# Mutating a minibinder against the molybdopterin synthase sulfur carrier subunit

The starting design is an 83-residue helical minibinder set against the molybdopterin synthase sulfur carrier subunit from unclassified Theionarchaea.

Target sequence: MKVKFLGWIASLAGRREMDVAVETPVQLKEILPFSLRERNIIVIVNNKPGSEETVVKDNDHVTLMPVISGG

Starting design: SMTIRKIYAAHERVDAGHDEFQRRVRATGDRAGAARIFLPVLRRERARLQRILAASTVEADRDVVRKSLMYVQSLIDEHEALL

Backbone model:
């Protein structure tokens, strides 16, 4: 699974993207950095709107985008 | 979807503009001057997102555009305060 981090999210994550192995489908929040859980962010999964509760698989593409400037 | 791709592209342009704002501040110490350069970029992206919202009929996409507009507006407010 590939995750892209945009805006201040990239600074908080310390990277612009990461690859995560997903062996069984899980909710996105279980594999995100803890600092991003329950934050007000835009979640895109496979070019469709999603959320931290979205079930993700190993071949999914996730993009996280900010809702408010700086945190 | 094509709407989501356009929203993503707007975020990338905003990010690039913000990186340039930060570089200018580091180089010059002039936050107001850097903001004067960044604000037109932000206002252009706000206008693009407003047009995307006006054309969008899928509510889930519209929710994403509204959140993106909140983000861009917060950046406008932040950088106008530097003037």
């Amino acid at each position: 699974m590939k995750v892209k981090f945009l805006g201040w999210i990239a600074s908080l994550a310390g990277r612009r993207e990461m690859d995560v192995a997903v062996e069984t489908p899980v909710q996105l929040k279980e594999i995100l950095p803890f600092s991003l859980r329950e934050r007000n962010i835009i979640v895109i999964v496979n070019n469709k709107p999603g959320s931290e509760e979205t079930v993700v698989k190993d071949n999914d593409h996730v993009t996280l985008m900010p809702v408010i400037s700086g945190g | 979807s094509m709407t989501i791709r356009k929203i993503y592209a707007a975020h990338e342009r905003v990010d690039a503009g913000h990186d340039e704002f930060q570089r200018r501040v580091r180089a010059t110490g002039d936050r107001a001057g850097a903001a004067r350069i960044f604000l037109p970029v932000l206002r252009r992206e706000r206008a693009r997102l407003q047009r995307i919202l006006a054309a969008s009929t899928v509510e889930a996409d519209r929710d994403v555009v509204r959140k993106s507009l909140m983000y861009v507006q917060s950046l406008i407010d932040e950088h106008e305060a530097l003037l």

All structures and binding effects described here are computed predictions, not measurements.

Binder helix 1 lays Ile4, Tyr8 and His11 across a largely nonpolar surface that includes target strand residues Leu6, Ile44, Thr63 and Met65. Binder helix 3 runs from target Pro49 to the target loop spanning Pro66 to Ser69. There the binder's Tyr71 lies along the loop and forms a backbone hydrogen bond with target Val67.

Each candidate derives from the best design so far, called the working design. Residues belong to the binder unless labelled as the target's.

## A34G, S56T and D61Y

These mutations are likely an improvement. Asp61 in helix 3 only grazes target Pro49, whereas Tyr61 rests against it, plausibly because aromatic rings pair well with proline. Positions 34 and 56 make no lasting target contact. Elsewhere, Tyr8 trades target Leu6 for target Ile44 and a hydrogen bond to target Asn47. All three mutations enter the working design.

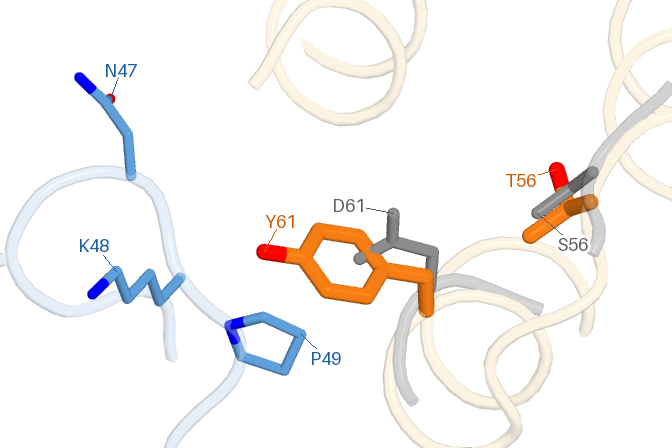
D61Y and S56T near target Asn47, Lys48 and Pro49, with old side chains gray, new ones orange and target residues blue. The close-ups each come from a single predicted structure, whose polar contacts are dashed; the description keeps to bonds found in a majority of the models.

## Y8N, D15L and Y71W

With these mutations, the binder's predicted hold on the target loosens sharply, and no reliable pose emerges. Asn8 is much smaller than the ring that covers target Ile44, Thr63 and Met65. Leu15 cannot reproduce the side-chain hydrogen bond to the target Gly7 backbone, and Trp71 may fit the target loop poorly. The working design stands.

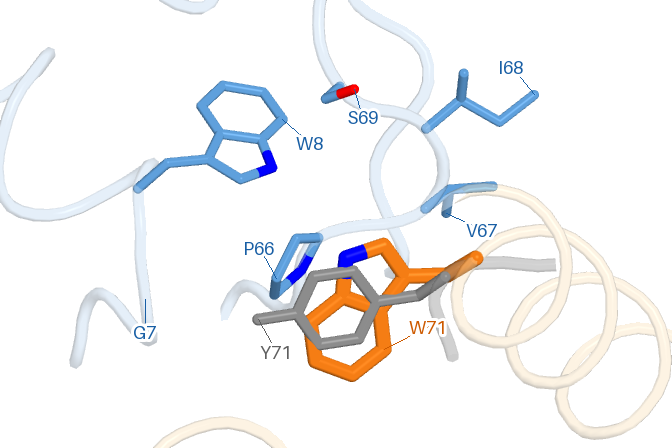
Y71W beside target Gly7, Trp8 and Pro66 to Ser69.

## Y61V, Y71I and L75H

This set is a large predicted loss for binding and is dropped. It removes the rings lying on target Pro49 and Pro66 to Ser69, along with the leucine touching target Ser69. The candidate cannot be placed with confidence, perhaps because helix 3 loses aromatic support at separate sites.

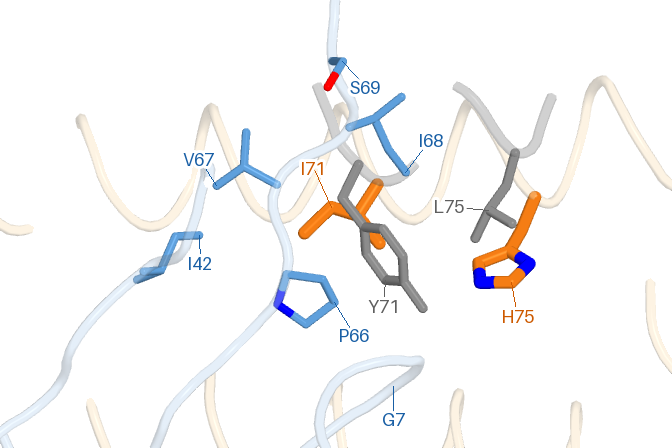
Y71I and L75H with target Ile42 and Pro66 to Ser69.

## Y8W, D15S and Y71L

The combination is likely a major setback. Trp8 reaches target Lys4 but gives up target Ile44 and Asn47, and Ser15 loses the hydrogen bond to target Gly7. Leu71 keeps the backbone bond to target Val67 but no longer meets target Ser69. Losses on both helices may add up, and none of the mutations is kept.

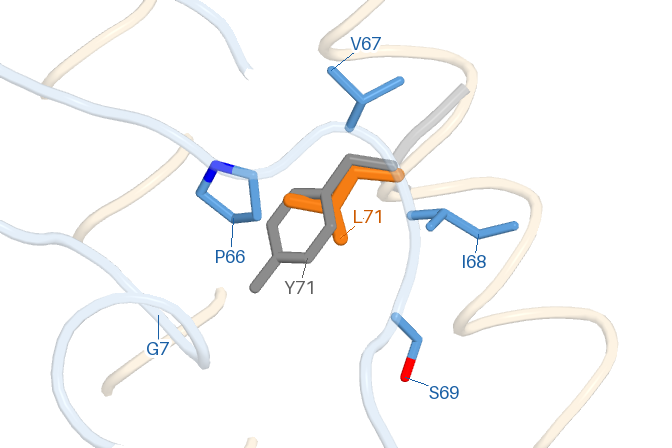
Y71L against target Gly7 and Pro66 to Ser69.

## Y8M, A60F and Y71L

Here the modelled hold weakens greatly. Met8 retains only target Thr63 and Met65, and Leu71 lacks the backbone bond to target Val67. Phe60 covers target Ile44 and Pro49, but Val64 leaves both and Tyr61 leaves the proline, suggesting that the new ring displaces its neighbours. The working design is unchanged.

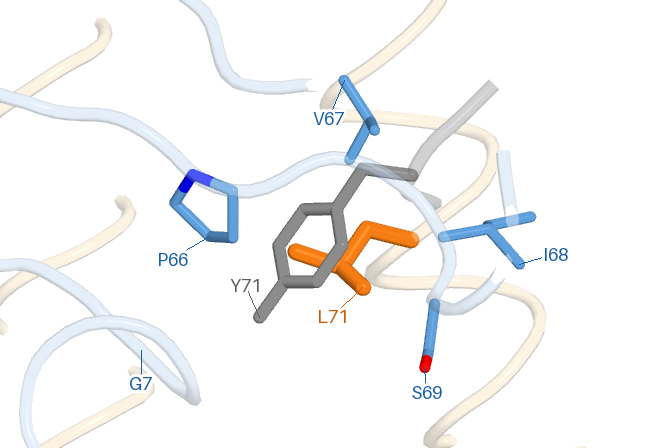
Y71L alongside target Pro66, Val67, Ile68 and Ser69.

## I7W, H11Q and Y71D

These changes are a heavy computed loss for binding, leave no dependable pose and are discarded. Ile7 and His11 originally sit by target Met65, the former only marginally. Asp71 substitutes a charge for a ring on a mostly nonpolar target loop, where shedding water would probably be costly.

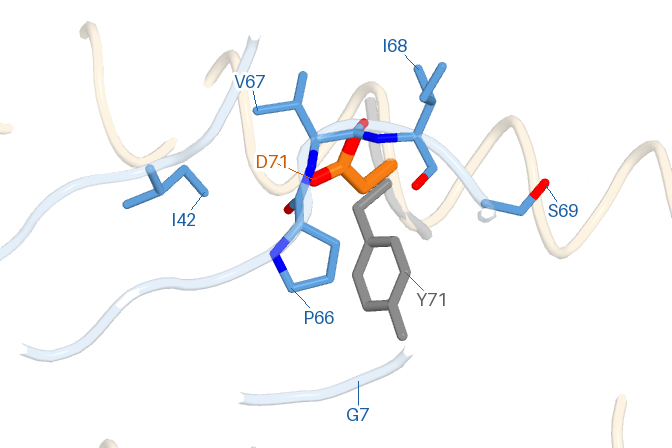
Y71D, overlaid on the earlier design's pose, near target Pro66 to Ser69.

## S74Y and E78L

The pair is likely a severe setback and is not retained. Ser74 and Glu78 both hydrogen-bond to target Ser69. Tyr74 keeps only the contact with target Ile68, Leu78 makes no stable contact, and Tyr71 and Leu75 also come off target Ser69. The end of helix 3 appears to lose its polar attachment.

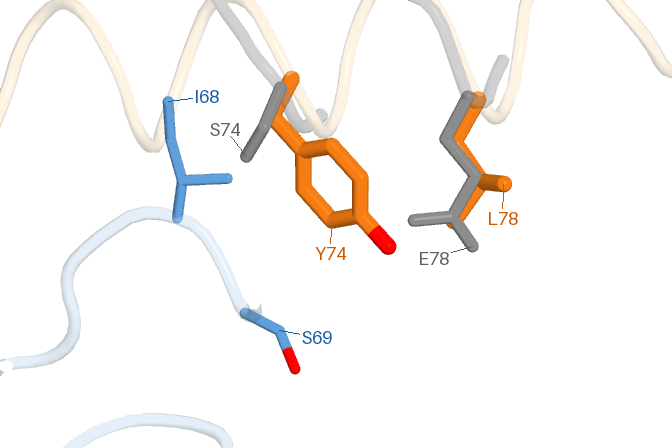
S74Y and E78L beside target Ile68 and Ser69.

## R5Q, H11R and Y61D

With these mutations, the hold is expected to loosen. Arg11 keeps target Met65 and adds target Leu6 and a hydrogen bond to the target Pro66 backbone, while Gln5 brushes target Asn47. Asp61, however, gives up most of the contact with target Pro49, which may outweigh those additions. The working design stays.

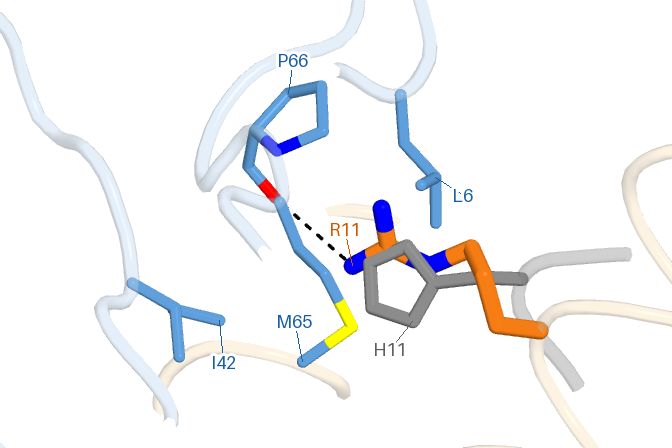
H11R among target Leu6, Ile42, Met65 and Pro66.

## I7K, D15E and L75Y

This candidate is a large predicted loss for binding and is set aside. Lys7 brings a charge near target Met65, Glu15 lengthens the side chain that bonds to target Gly7, and Tyr75 adds bulk by target Ser69. Without a trustworthy pose, the cause remains unresolved.

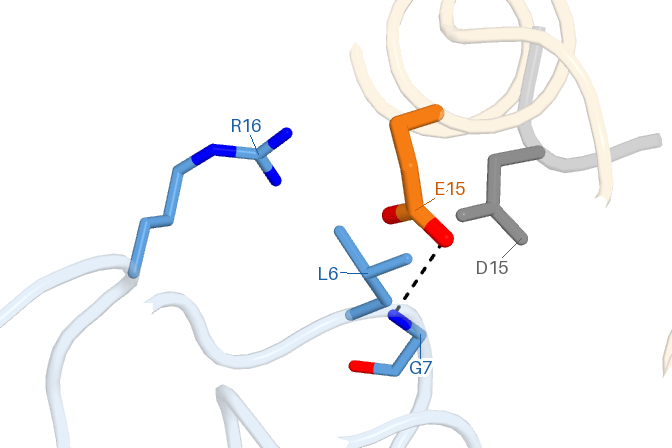
D15E near target Leu6, Gly7 and Arg16.

## I4F and K67N

These mutations are likely a major setback, with no well-defined complex. Ile4 fits against target Ile44, Asn47 and Pro49, where phenylalanine may be too large. Lys67 lies on target Ile42 and Val67, presumably through its long hydrocarbon stem, which asparagine lacks. Both original residues remain.

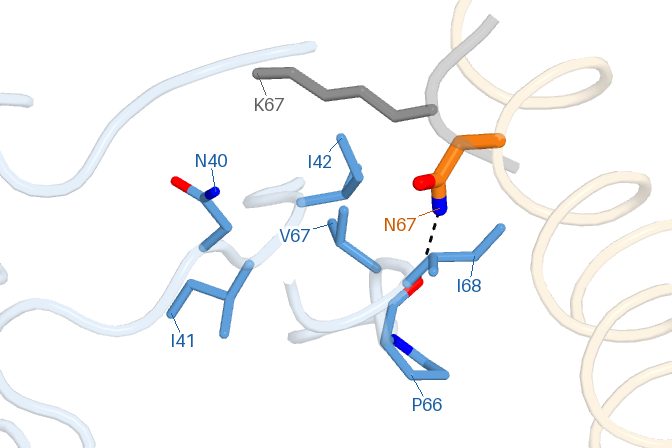
K67N with target Asn40 to Ile42 and Pro66 to Ile68.

## Y8I and Q22R

With this pair, the predicted hold tightens. Ile8 keeps target Thr63 and Met65 but releases target Ile44 and Asn47, and position 22 stays out of contact. Salt bridges form from Glu12 to target Lys4 and from Asp19 to target Arg16, and Ser1 regains a backbone bond to target Asn47. The compact isoleucine may let helix 1 settle better. Both mutations are carried forward.

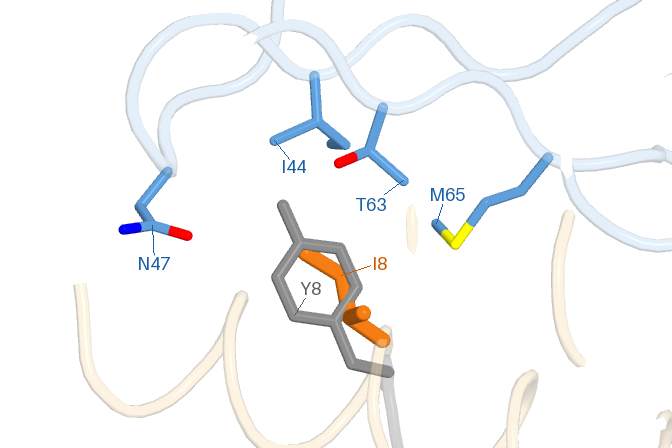
Y8I facing target Ile44, Asn47, Thr63 and Met65.

## I8L and K67A

The two changes are a steep computed loss for binding and are rejected. Leu8 keeps target Met65 but loses target Thr63. Ala67 still touches target Ile42 and Val67, though it has far less surface to offer. Arg22 also approaches the like-charged target Arg16, and Glu78 loses its bond to target Ser69; any of these could contribute.

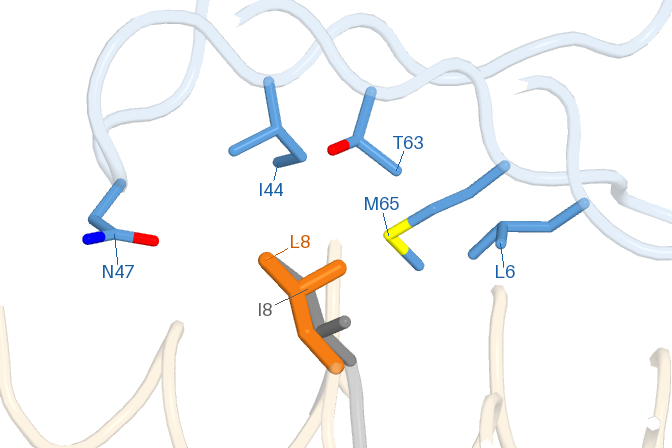
I8L amid target Leu6, Ile44, Thr63 and Met65.

## I8M and S74E

This pair is likely a setback. Met8 adds target Ile44, but Val64 loses that residue and Ala60 leaves target Pro49. Glu74 exchanges a hydrogen bond to the target Ser69 backbone for contact with target Ile68. Helix 3 seems less well seated, and the working design is retained.

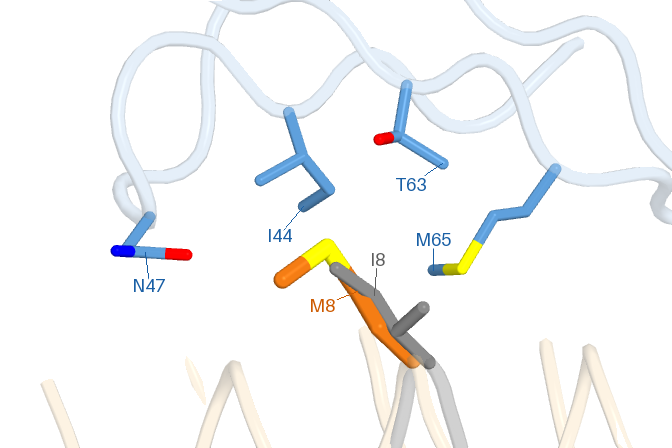
I8M against target Ile44, Asn47, Thr63 and Met65.

## M70Q and E78L

With these mutations, the modelled hold is essentially unchanged. Gln70 touches target Val67 as methionine does, while Leu78 forfeits the hydrogen bond to target Ser69. That bond appears dispensable here, with Ser74 still in place. Neither mutation is adopted.

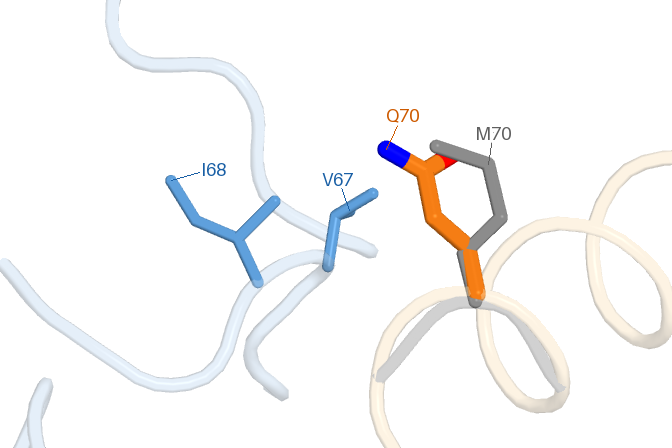
M70Q next to target Val67 and Ile68.

## R5F, H11W and S74Y

This set is predicted to be roughly binding-neutral and is not kept. Trp11 extends from target Met65 to target Leu6, Gly7 and Pro66, Tyr74 meets target Trp8 and Ile68, and Phe5 makes no lasting contact. The added packing may be offset by lost hydrogen bonds, from position 74 to target Ser69 and from Tyr71 to target Val67.

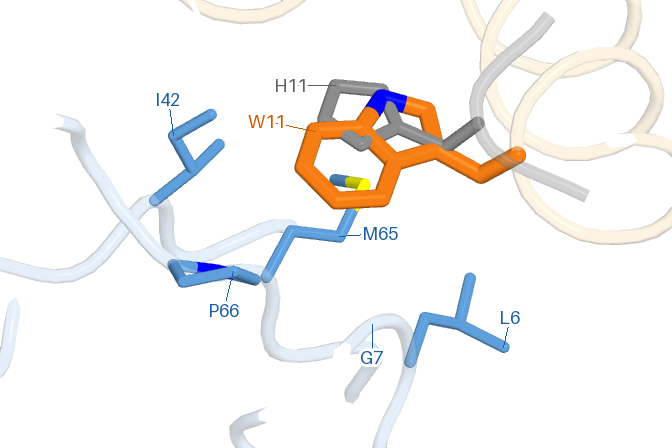
H11W with target Leu6, Gly7, Met65 and Pro66.

## H11N, D19M and Y61S

The combination is likely an improvement. Asn11 stays on target Met65, Met19 replaces the salt bridge to target Arg16 with packing, and Ser61 releases target Pro49. Tyr71 also loses its backbone bond. These changes do not readily explain the gain, which may come from helix 1, where Arg5, Ile8 and Glu12 now lie against target Asn47, Ile44 and Leu6, respectively. This candidate becomes the working design.

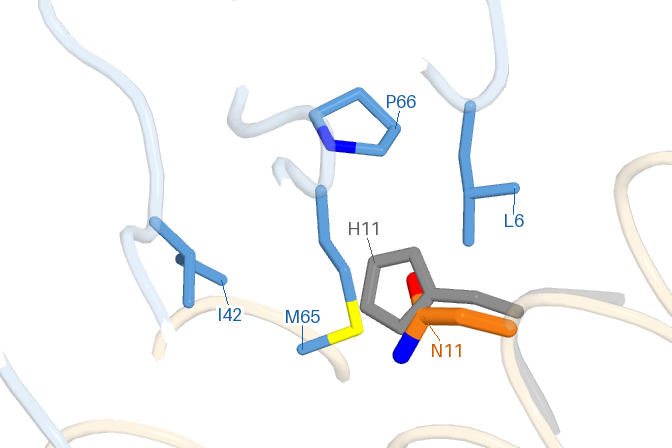
H11N beside target Leu6, Ile42, Met65 and Pro66.

## N11L and K67L

With these leucines, the predicted hold slackens. Leu11 leaves target Met65 and only skims target Leu6. Leu67 preserves contact with target Ile42 and Val67, but Ala60 and Val64 come off target Pro49, and Val64 off target Ile44. Extra hydrophobicity apparently does not make up for a poorer fit, and the pair is dropped.

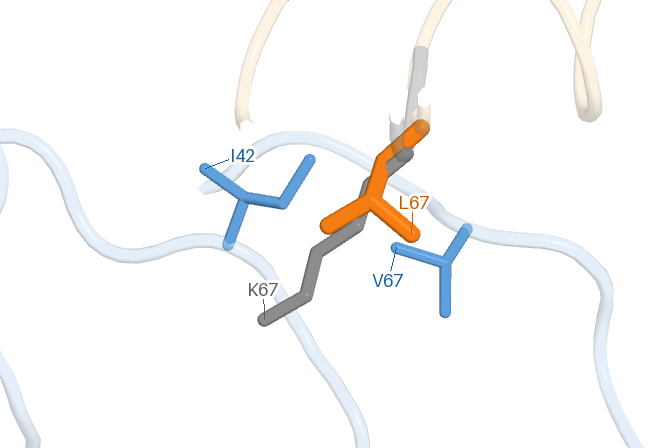
K67L against target Ile42 and Val67.

## N11Y, E12W and Y71R

These mutations are a large expected loss for binding and yield no credible pose. Tyr11 adds bulk by target Met65, and Trp12 cannot form the salt bridge to target Lys4. Arg71 puts a charge where tyrosine meets the nonpolar target Trp8, Pro66 and Val67. Each is a possible cause, and the working design stands.

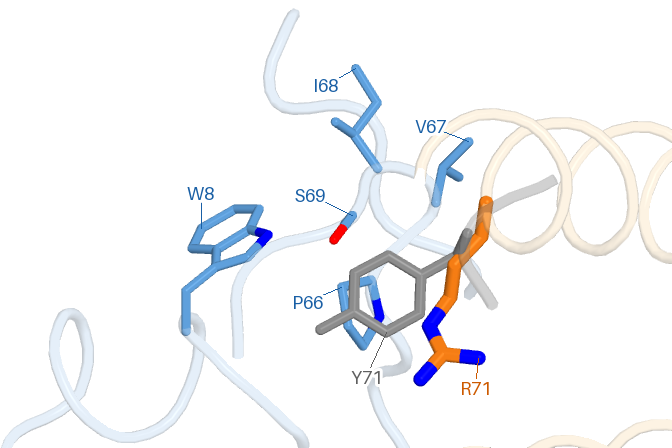
Y71R near target Trp8 and Pro66 to Ser69.

## S1N, R5K and S68F

This set is likely a serious setback and is discarded. Asn1 remains marginal, and Lys5 touches target Asn47 as arginine does. Phe68 rests on target Met65, which serine hardly reaches, while Ile8 loses target Ile44 and Met65 and Asp15 loses its bond to target Gly7. The ring may wedge helix 1 away.

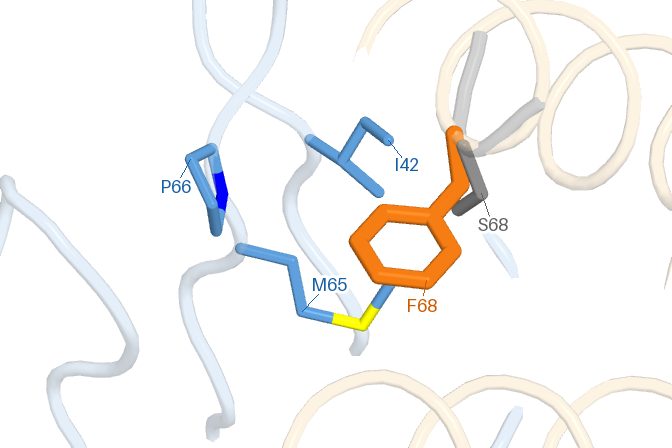
S68F with target Ile42, Met65 and Pro66.

## The resulting design and the target's preferences

The best design carries Y8I, H11N, D19M, Q22R, A34G, S56T and D61S, the last by way of tyrosine. It is predicted to bind far better than the starting design, with a confidently modelled interface.

Final design: SMTIRKIIAANERVDAGHMEFRRRVRATGDRAGGARIFLPVLRRERARLQRILAATTVEASRDVVRKSLMYVQSLIDEHEALL

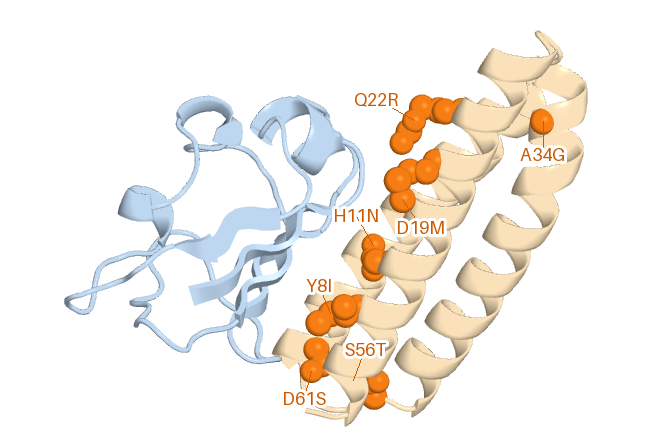
The final complex, with the target pale blue, the binder pale orange and side chains that differ from the start as orange spheres.

On helix 1, the predictions favor compact, branched hydrophobic residues: Ile4 against target Ile44 and Pro49, and Ile8 against target Ile44 and Met65. A modest side chain such as Asn11 suffices beside target Met65. Acidic Glu12 and Asp15 complement target Lys4 and Arg16, with Asp15 also bonding to the target Gly7 backbone, while position 19 can be nonpolar.

On helix 3, they favor small Ala60 and Val64 at target Pro49, a long Lys67 across target Ile42 and Val67, Tyr71 on target Trp8, Pro66 and Val67, and Ser74 beside target Ile68. Every candidate replacing Tyr71 fares far worse, and every one replacing Lys67 loses ground, although other mutations always accompany these changes. Positions 61, 70 and 78 appear more tolerant, depending on their neighbours.

The predictions argue against large rings at positions 4, 60 and 68, charge at position 71, and replacing both polar residues at 74 and 78 together. Overall, they favor side chains that keep both helices seated over those that gain contacts at a neighbour's expense.